Editing an antibody Fv against the NTF2 domain of a G3BP-like protein

Target, the NTF2 domain of a putative G3BP-like protein from Schizosaccharomyces pombe: IGWMFVQEYYTYLNKEPNRLHCFYTKKSTLIHGDEGESISLCHGQQEIHNKILDLDFQNCKVLISNVDSLASSNGGIVIQVLGEMSNKGKLSRKFAQTFFLAEQPNGYFVLNDIFRF

Starting Fv: VH: QVQLQQSGPRLVRPSQTLSLTCAISGDSISITSRVWSWIRQSPSRGLEWLGRTVYKSSFRNDYAVSVKSRITVNPDTSRNQFTLQLNSVTPEDTALYYCARAEKEGPVMPGYFFGYWGQGTLVTVSS VL: QSALTQPASVSGSPGQSITISCTGTSSDVEDIDGVNWYQQHPDKAPKVLLYELDRRPSGVSSRFSGSKSGNTASLTISGLQAEDQADYHCSSYDDDDRSVFGGGTKLTVL

Structure prediction before any mutation:
Amino acid sequence: IGWMFVQEYYTYLNKEPNRLHCFYTKKSTLIHGDEGESISLCHGQQEIHNKILDLDFQNCKVLISNVDSLASSNGGIVIQVLGEMSNKGKLSRKFAQTFFLAEQPNGYFVLNDIFRF
Amino acid sequence: QVQLQQSGPRLVRPSQTLSLTCAISGDSISITSRVWSWIRQSPSRGLEWLGRTVYKSSFRNDYAVSVKSRITVNPDTSRNQFTLQLNSVTPEDTALYYCARAEKEGPVMPGYFFGYWGQGTLVTVSS
Amino acid sequence: QSALTQPASVSGSPGQSITISCTGTSSDVEDIDGVNWYQQHPDKAPKVLLYELDRRPSGVSSRFSGSKSGNTASLTISGLQAEDQADYHCSSYDDDDRSVFGGGTKLTVL
């Protein structure tokens, strides 16, 4: 699940960023920012969608160096991704992204998402 | 090709147990995270989700609050089928009953829809 | 008395566009893409038309489109045809991932 999710997530980020919010629900939370930046938490699918749109991913290329996944409470999965991304053809930037996938009857959804450059 | 074939009696008397079977071809009930549901339809209530069974290490069942005291969904791996049992029926349980499989765009996405349906079984509850 | 409210019936003439609404509480339709639409012809099982608000399965005409405003999702059928005469059902999910359905809308093509 871990590697398959990561591959699918960054494919959407590259090919269909306007649909990236489809991994989240009204219960989800997201943080996205630079190292050390003081930023507000996004709550729910609508705020997450708006945040993703504001990030304005255009032809964003992602190179993944590490993917770790651990089984967690209540059938959930913690995933940490280390990599580099280049948005709009600009210089690539290293990032870390941590997901918590919550279990559903026929799969998972992203409950928590923490992204930092 | 996934197909769902329903069977069971079409007339049930009040206070008895309604029992319907959904046989699966082109797929397996024991495949992890395949969600198999029962849905009924009546003129007064429209479509109504009743319950589901899904295999995740073991079979897990979930039922609509309106019927959970009377309903059981029984998976049968040896026959690749699942049954609906609804106890203590009344005329209000008269409906067209469907089995269905939930579809999901990807394993890590919250949304799903019912893409495969059985042919439907009209069950009349009367004396 | 469904959590999702649809009009009981709508009608239109061939070639027109019509819209069928599906209104819920904020907890039922608050997820942007949490709405599905099904078409049901007489004596047939429902068939998915749209899922995730506006995504169209293979084989479904581009005349069917979905949208949302606030707590109301809408199915729009453009270029209305005789074969569009059917019942239309919206669905969403409750907090326990159980499906909830609207009451259904009967579309009559005049």

Binder residues are marked heavy or light and numbered sequentially along each chain; unmarked residues belong to the target. Heavy CDR3 lies on a hydrophobic patch formed by Phe5, Phe23, Leu101, Tyr108 and Phe109. Several loops surround Gln104, Pro105 and Asn106, and the light chain meets a polar rim including Arg19, Lys26 and Lys27. All structures and binding outcomes here are computed, not measured.

Each candidate is compared with the parent sequence, the best design so far.

Candidate 1. Introducing heavy Arg52 to Tyr greatly decreases predicted affinity. The arginine rests against Pro105, but the variant cannot be placed reliably, so its contacts offer no explanation.

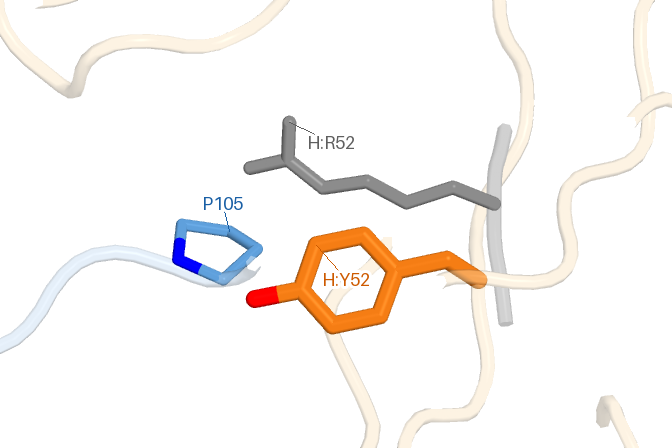
Heavy Arg52 to Tyr is shown beside Pro105, with the old side chain gray, the new one orange and the target blue. Here and below, any dashes link polar atoms that lie close in one sampled model; a bond that most other predictions lack is treated as absent in the text.

Candidate 2. Modelled binding for heavy Pro110 to Thr seems weaker than for the parent sequence. Threonine keeps the proline's contacts with Phe23, Thr25 and Phe109, adds Tyr24 and hydrogen-bonds to the Cys22 backbone. However, heavy Met109 loses its backbone bond to Tyr108, suggesting that the rigid proline holds the loop in register.

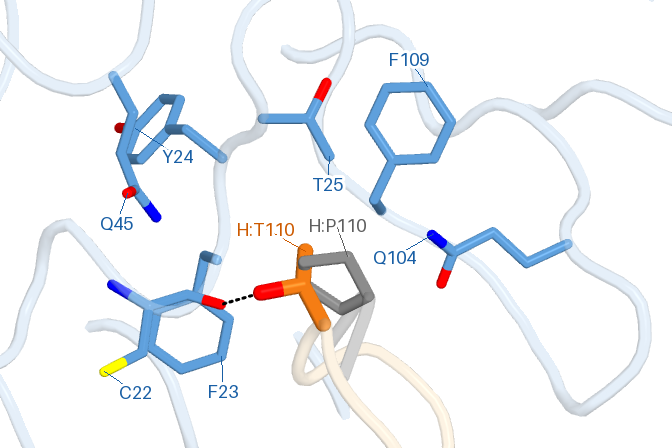
Heavy Pro110 to Thr is shown with Cys22, Phe23, Thr25 and Phe109.

Candidate 3. Predicted binding for light Ile32 to Ser is about equal to that of the parent sequence. In CDR1, a glancing contact with Gln45 becomes a hydrogen bond. Heavy Val108 meanwhile loses Leu101 and Tyr108, which may offset any gain.

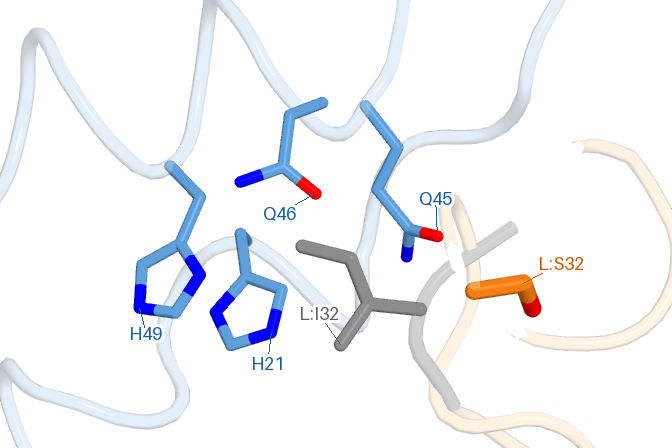
Light Ile32 to Ser is shown with His21 and Gln45.

Candidate 4. Consider light Asp97 to Gln, which is predicted to improve binding. This CDR3 position keeps its hydrogen bond to Gln104, now packs against Gln104 and Pro105, and bonds to the Asn106 backbone. The longer, neutral side chain probably reaches this target loop more easily. The edit is carried forward.

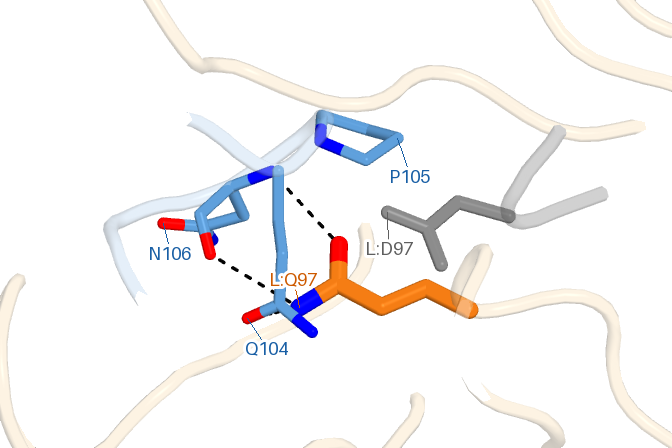
Light Asp97 to Gln is shown with Gln104, Pro105 and Asn106.

Candidate 5. There is reason to expect that heavy Ser33 to Tyr makes binding much weaker. The CDR1 serine only grazes Pro105 and Asn106, whereas tyrosine lies against Asn106, Gly107 and Tyr108. Heavy Lys104 loses its hold on Gln104 and Asn106, perhaps crowded out by the ring.

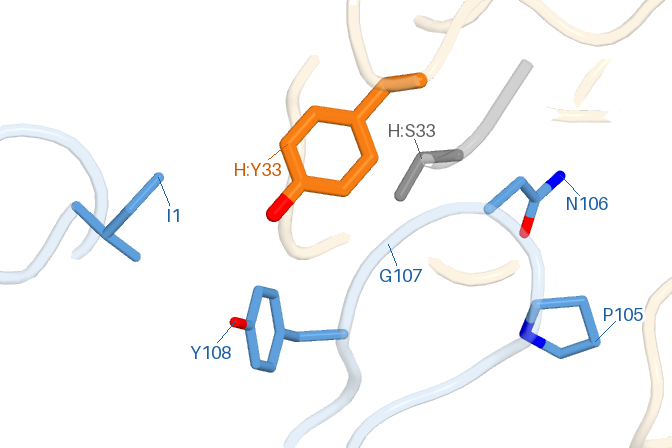
Heavy Ser33 to Tyr is shown with Asn106, Gly107 and Tyr108.

Candidate 6. Introducing heavy Ser58 to Arg, heavy Gly106 to Arg, heavy Met109 to Tyr and light Asp94 to Glu increases predicted affinity. Where glycine has no lasting contact, heavy Arg106 forms a salt bridge with Glu8 and a hydrogen bond to Tyr12. Heavy Tyr109 trades the methionine's packing on those two residues for contact with Cys22 and a backbone bond to Tyr108. The other two positions make no stable contact before or after. The heavy CDR3 pair plausibly contributes, but no edit is isolated. All four are carried forward.

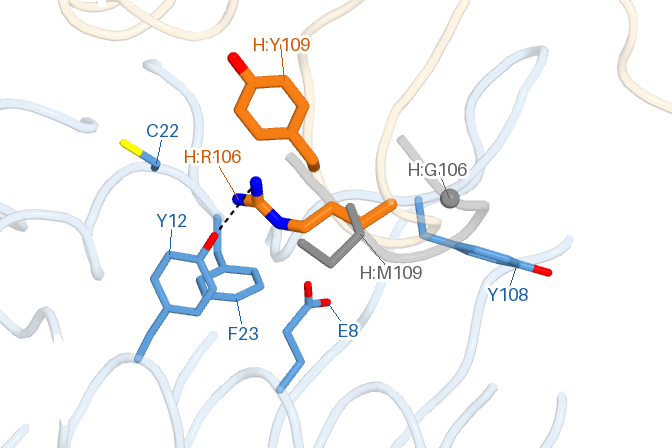
Heavy Met109 to Tyr and heavy Gly106 to Arg are shown with Glu8, Tyr12 and Cys22, the old binder overlaid on the new pose.

Candidate 7. Modelled binding for heavy Ser33 to Ala seems level with the parent sequence. Packing on Asn106 fades to a slight touch. Given the tyrosine result, small size appears to matter more than the hydroxyl.

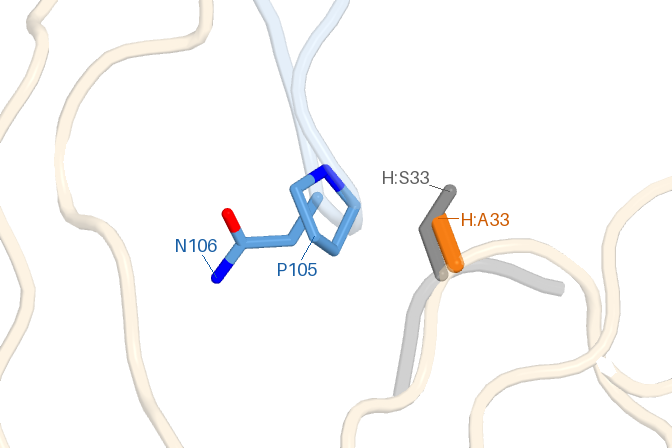
Heavy Ser33 to Ala is shown with Pro105 and Asn106.

Candidate 8. Predicted binding for heavy Arg106 to Tyr is far worse than that of the parent sequence. Tyrosine packs against Met4, Phe5 and Glu8 and bonds to the backbone of the first two, but gives up the Glu8 salt bridge and Tyr12 hydrogen bond. A long, positive side chain seems better suited beside the acidic Glu8.

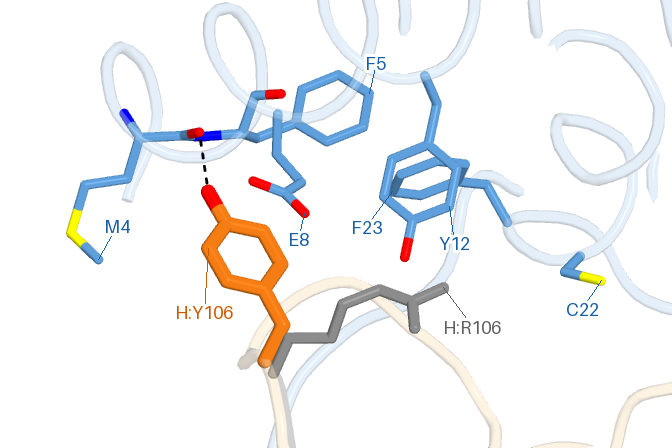
Heavy Arg106 to Tyr is shown with Met4, Phe5, Glu8 and Tyr12.

Candidate 9. Consider heavy Val54 to Trp, which leaves predicted binding about the same. Both side chains at this CDR2 position lean on Pro105 alone, so the added bulk apparently finds nothing more to cover.

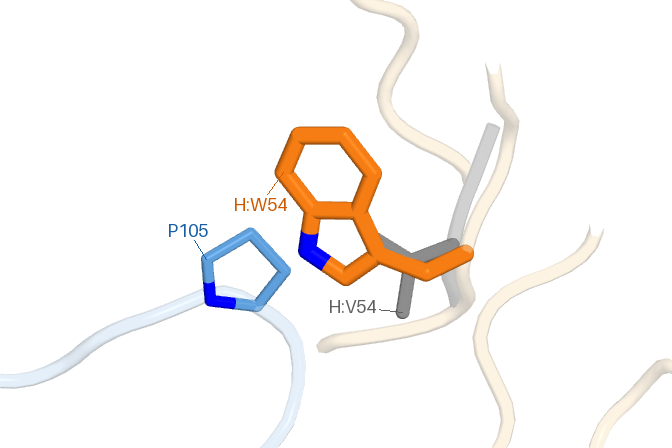
Heavy Val54 to Trp is shown with Pro105.

Candidate 10. There is reason to expect that light Asp31 to Gln makes binding neither stronger nor weaker. This CDR1 residue loses its backbone hydrogen bond and most of its packing with Gln45, suggesting that those contacts contribute little.

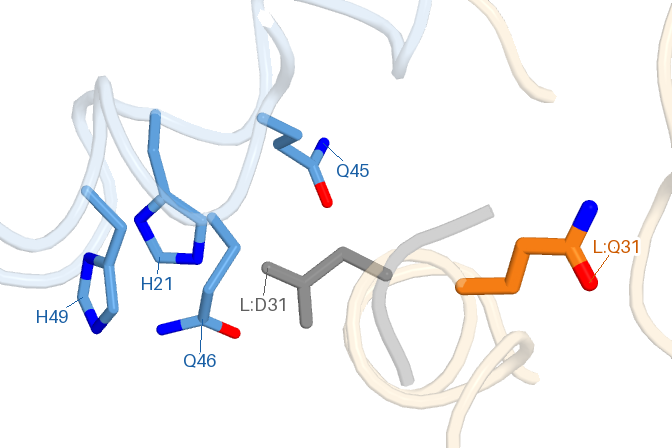
Light Asp31 to Gln is shown with Gln45 and His49.

Candidate 11. Introducing heavy Ser33 to Gly, heavy Pro107 to Glu, heavy Pro110 to Val and light Asp31 to Asn slightly decreases predicted affinity. The glycine only brushes Asn106, the glutamate adds packing on Tyr108, and the asparagine stays on Gln45. The valine gains Tyr24 and a Cys22 backbone bond but loses Phe109 and Gln104. Removing heavy Pro110 may again be costly, though the effects cannot be separated.

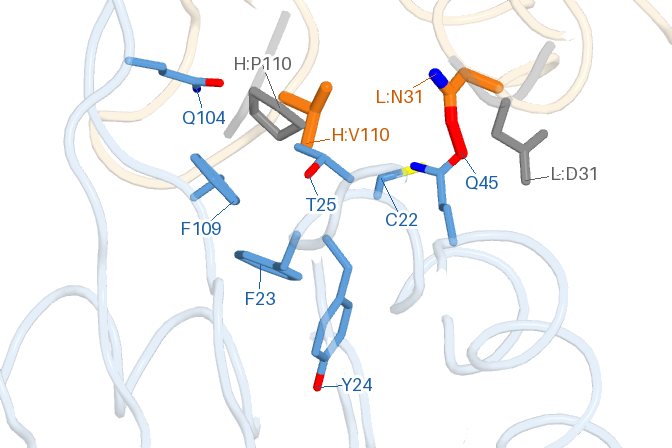
Heavy Pro110 to Val and light Asp31 to Asn are shown with Cys22, Gln45 and Phe109.

Candidate 12. Modelled binding for the combination of heavy Glu103 to Asp, heavy Lys104 to Arg, heavy Tyr109 to Met and light Asp31 to Asn seems far weaker than for the parent sequence. The aspartate loses a faint Asn106 contact, and the arginine bonds to Asn106 instead of Gln104. The methionine gains Glu8, Tyr12 and Phe23, while the backbone bond to Tyr108 shifts to heavy Val108. The asparagine touches Gln45 without bonding. Heavy CDR3 may have slipped, but no single edit can be blamed.

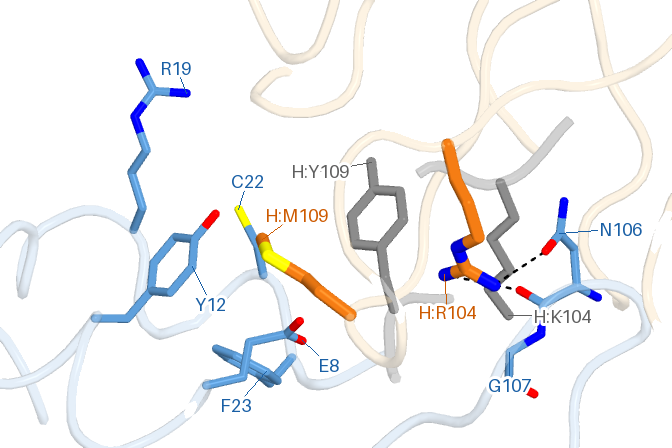
Heavy Tyr109 to Met and heavy Lys104 to Arg are shown with Tyr12, Cys22 and Asn106.

Candidate 13. Predicted binding for light Asp31 to Tyr is worse than that of the parent sequence. The residue leaves Gln45 for Thr25. Since glutamine largely gives up Gln45 without penalty, accommodating the bulky ring is the likelier cost.

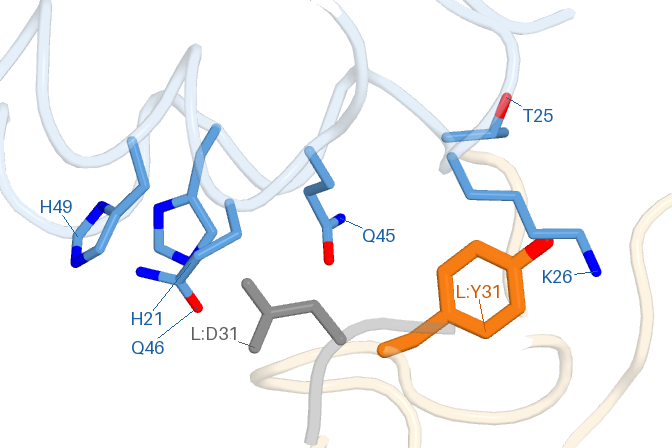
Light Asp31 to Tyr is shown with Thr25 and Gln45.

Candidate 14. Consider light Gln97 to Asp, a reversion that leaves predicted binding roughly unchanged. Both residues touch and hydrogen-bond to Gln104. Glutamine lacks its earlier Asn106 bond in this parent sequence, so its advantage may depend on the surrounding loops.

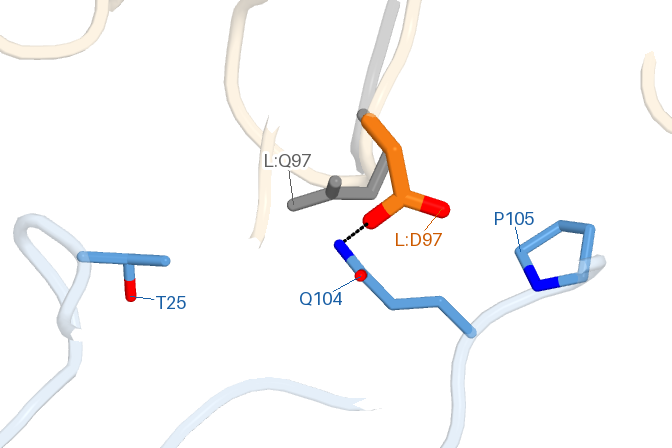
Light Gln97 to Asp is shown with Gln104 and Pro105.

Candidate 15. There is reason to expect that heavy Pro107 to Glu, now on its own, makes binding slightly stronger. Glutamate keeps the Ile1 contact and the backbone bond with Tyr108, and also packs against that tyrosine. It forms no salt bridge, so reach may matter more than charge. The edit is carried forward.

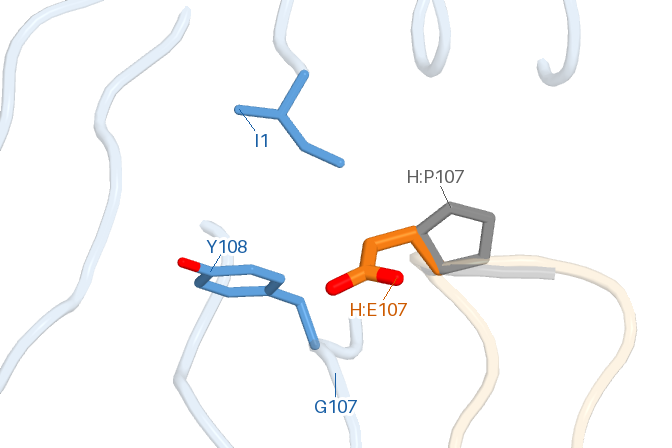
Heavy Pro107 to Glu is shown with Ile1 and Tyr108.

Candidate 16. Introducing heavy Val108 to Met sharply decreases predicted affinity. Valine touches Phe5, Phe23, Leu101, Tyr108 and Phe109, while methionine misses Leu101 and Phe109. Both are hydrophobic, so the patch probably prefers the compact, branched shape.

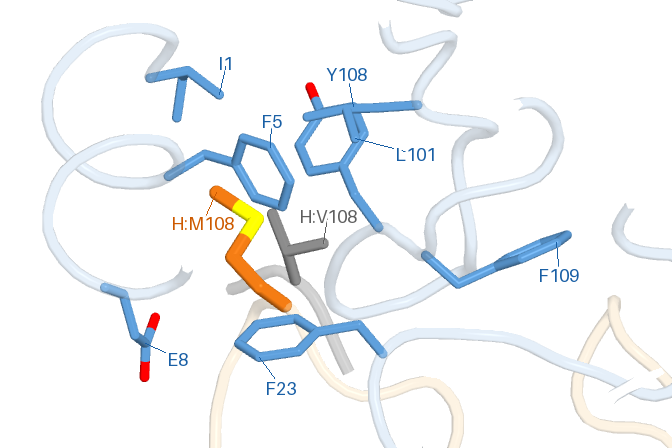
Heavy Val108 to Met is shown with Phe5, Phe23, Leu101, Tyr108 and Phe109.

Candidate 17. Modelled binding for light Gln97 to Asp, repeated in the new parent sequence, again seems level. Aspartate keeps Gln104 but loses the glutamine's contacts with Asn106, which therefore appear dispensable here.

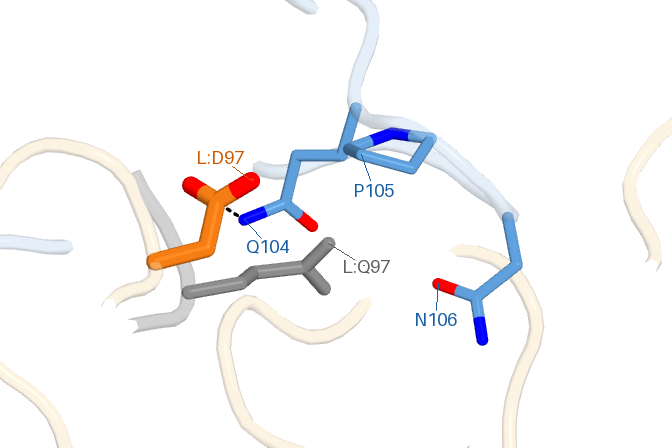
Light Gln97 to Asp is shown with Gln104 and Asn106.

Candidate 18. Predicted binding for heavy Lys104 to Tyr is far worse than that of the parent sequence. Tyrosine still touches Asn106 but loses the hydrogen bond to its backbone, and heavy Glu107 stops packing on Tyr108. A slender, flexible hydrogen-bond donor probably fits here better than a ring.

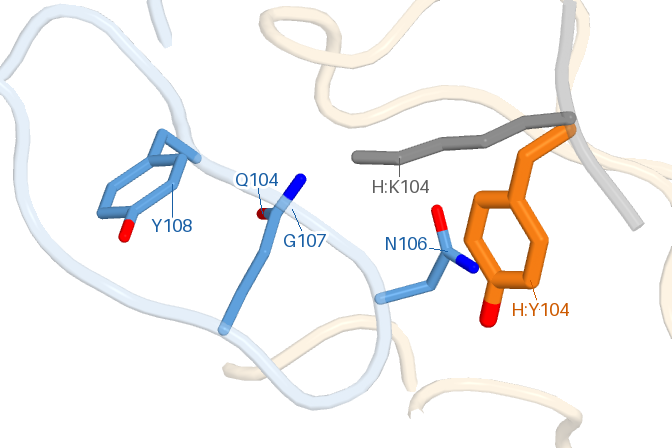
Heavy Lys104 to Tyr is shown with Gln104, Asn106 and Tyr108.

Candidate 19. Consider heavy Tyr109 to Met, heavy Pro110 to Val, light Asp96 to Val and light Gln97 to Asp, which together greatly worsen predicted binding. The methionine loses Cys22, and heavy Val110 bonds to the Cys22 backbone but leaves Phe23 and Phe109. Light Val96 exchanges a Lys27 salt bridge for packing on Thr25, Gln104 and Phe109, while light Asp97 touches only Pro105. Lost aromatic contacts and lost charge pairing may both contribute.

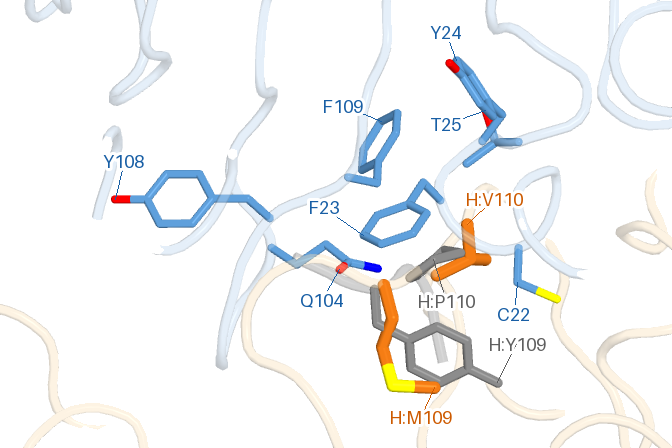
Heavy Pro110 to Val and heavy Tyr109 to Met are shown with Cys22, Phe23 and Phe109.

The best design is candidate 15, predicted to bind far better than the start, with a confidently modelled interface. It carries heavy Ser58 to Arg, heavy Gly106 to Arg, heavy Pro107 to Glu, heavy Met109 to Tyr, light Asp94 to Glu and light Asp97 to Gln.

Final Fv: VH: QVQLQQSGPRLVRPSQTLSLTCAISGDSISITSRVWSWIRQSPSRGLEWLGRTVYKSRFRNDYAVSVKSRITVNPDTSRNQFTLQLNSVTPEDTALYYCARAEKEREVYPGYFFGYWGQGTLVTVSS VL: QSALTQPASVSGSPGQSITISCTGTSSDVEDIDGVNWYQQHPDKAPKVLLYELDRRPSGVSSRFSGSKSGNTASLTISGLQAEDQADYHCSSYEDDQRSVFGGGTKLTVL

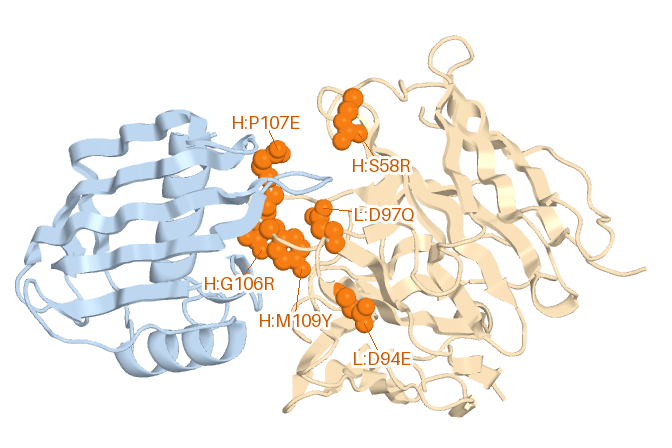
The final complex is shown with the target pale blue, the binder pale orange and the changed side chains as orange spheres.

The predictions favor an interface carried by heavy CDR3. They prefer compact, branched heavy Val108 on the hydrophobic patch, rigid heavy Pro110 against Phe23 and Phe109, positive heavy Arg106 near Glu8 and Tyr12, and flexible heavy Lys104 at Asn106. Heavy Glu107 and heavy Tyr109 hold Tyr108 through backbone bonds. Around this core, the favored design keeps heavy Arg52 on Pro105, a small residue at heavy 33, glutamine or aspartate at light 97, and acidic light-chain residues facing Arg19 and Lys27.

The predictions disfavor tyrosine at heavy positions 33, 52, 104 and 106 and at light 31, methionine at heavy 108, and trading heavy Pro110 for extra hydrogen bonds. New contacts seem worth little when they disturb those that heavy CDR3 already makes.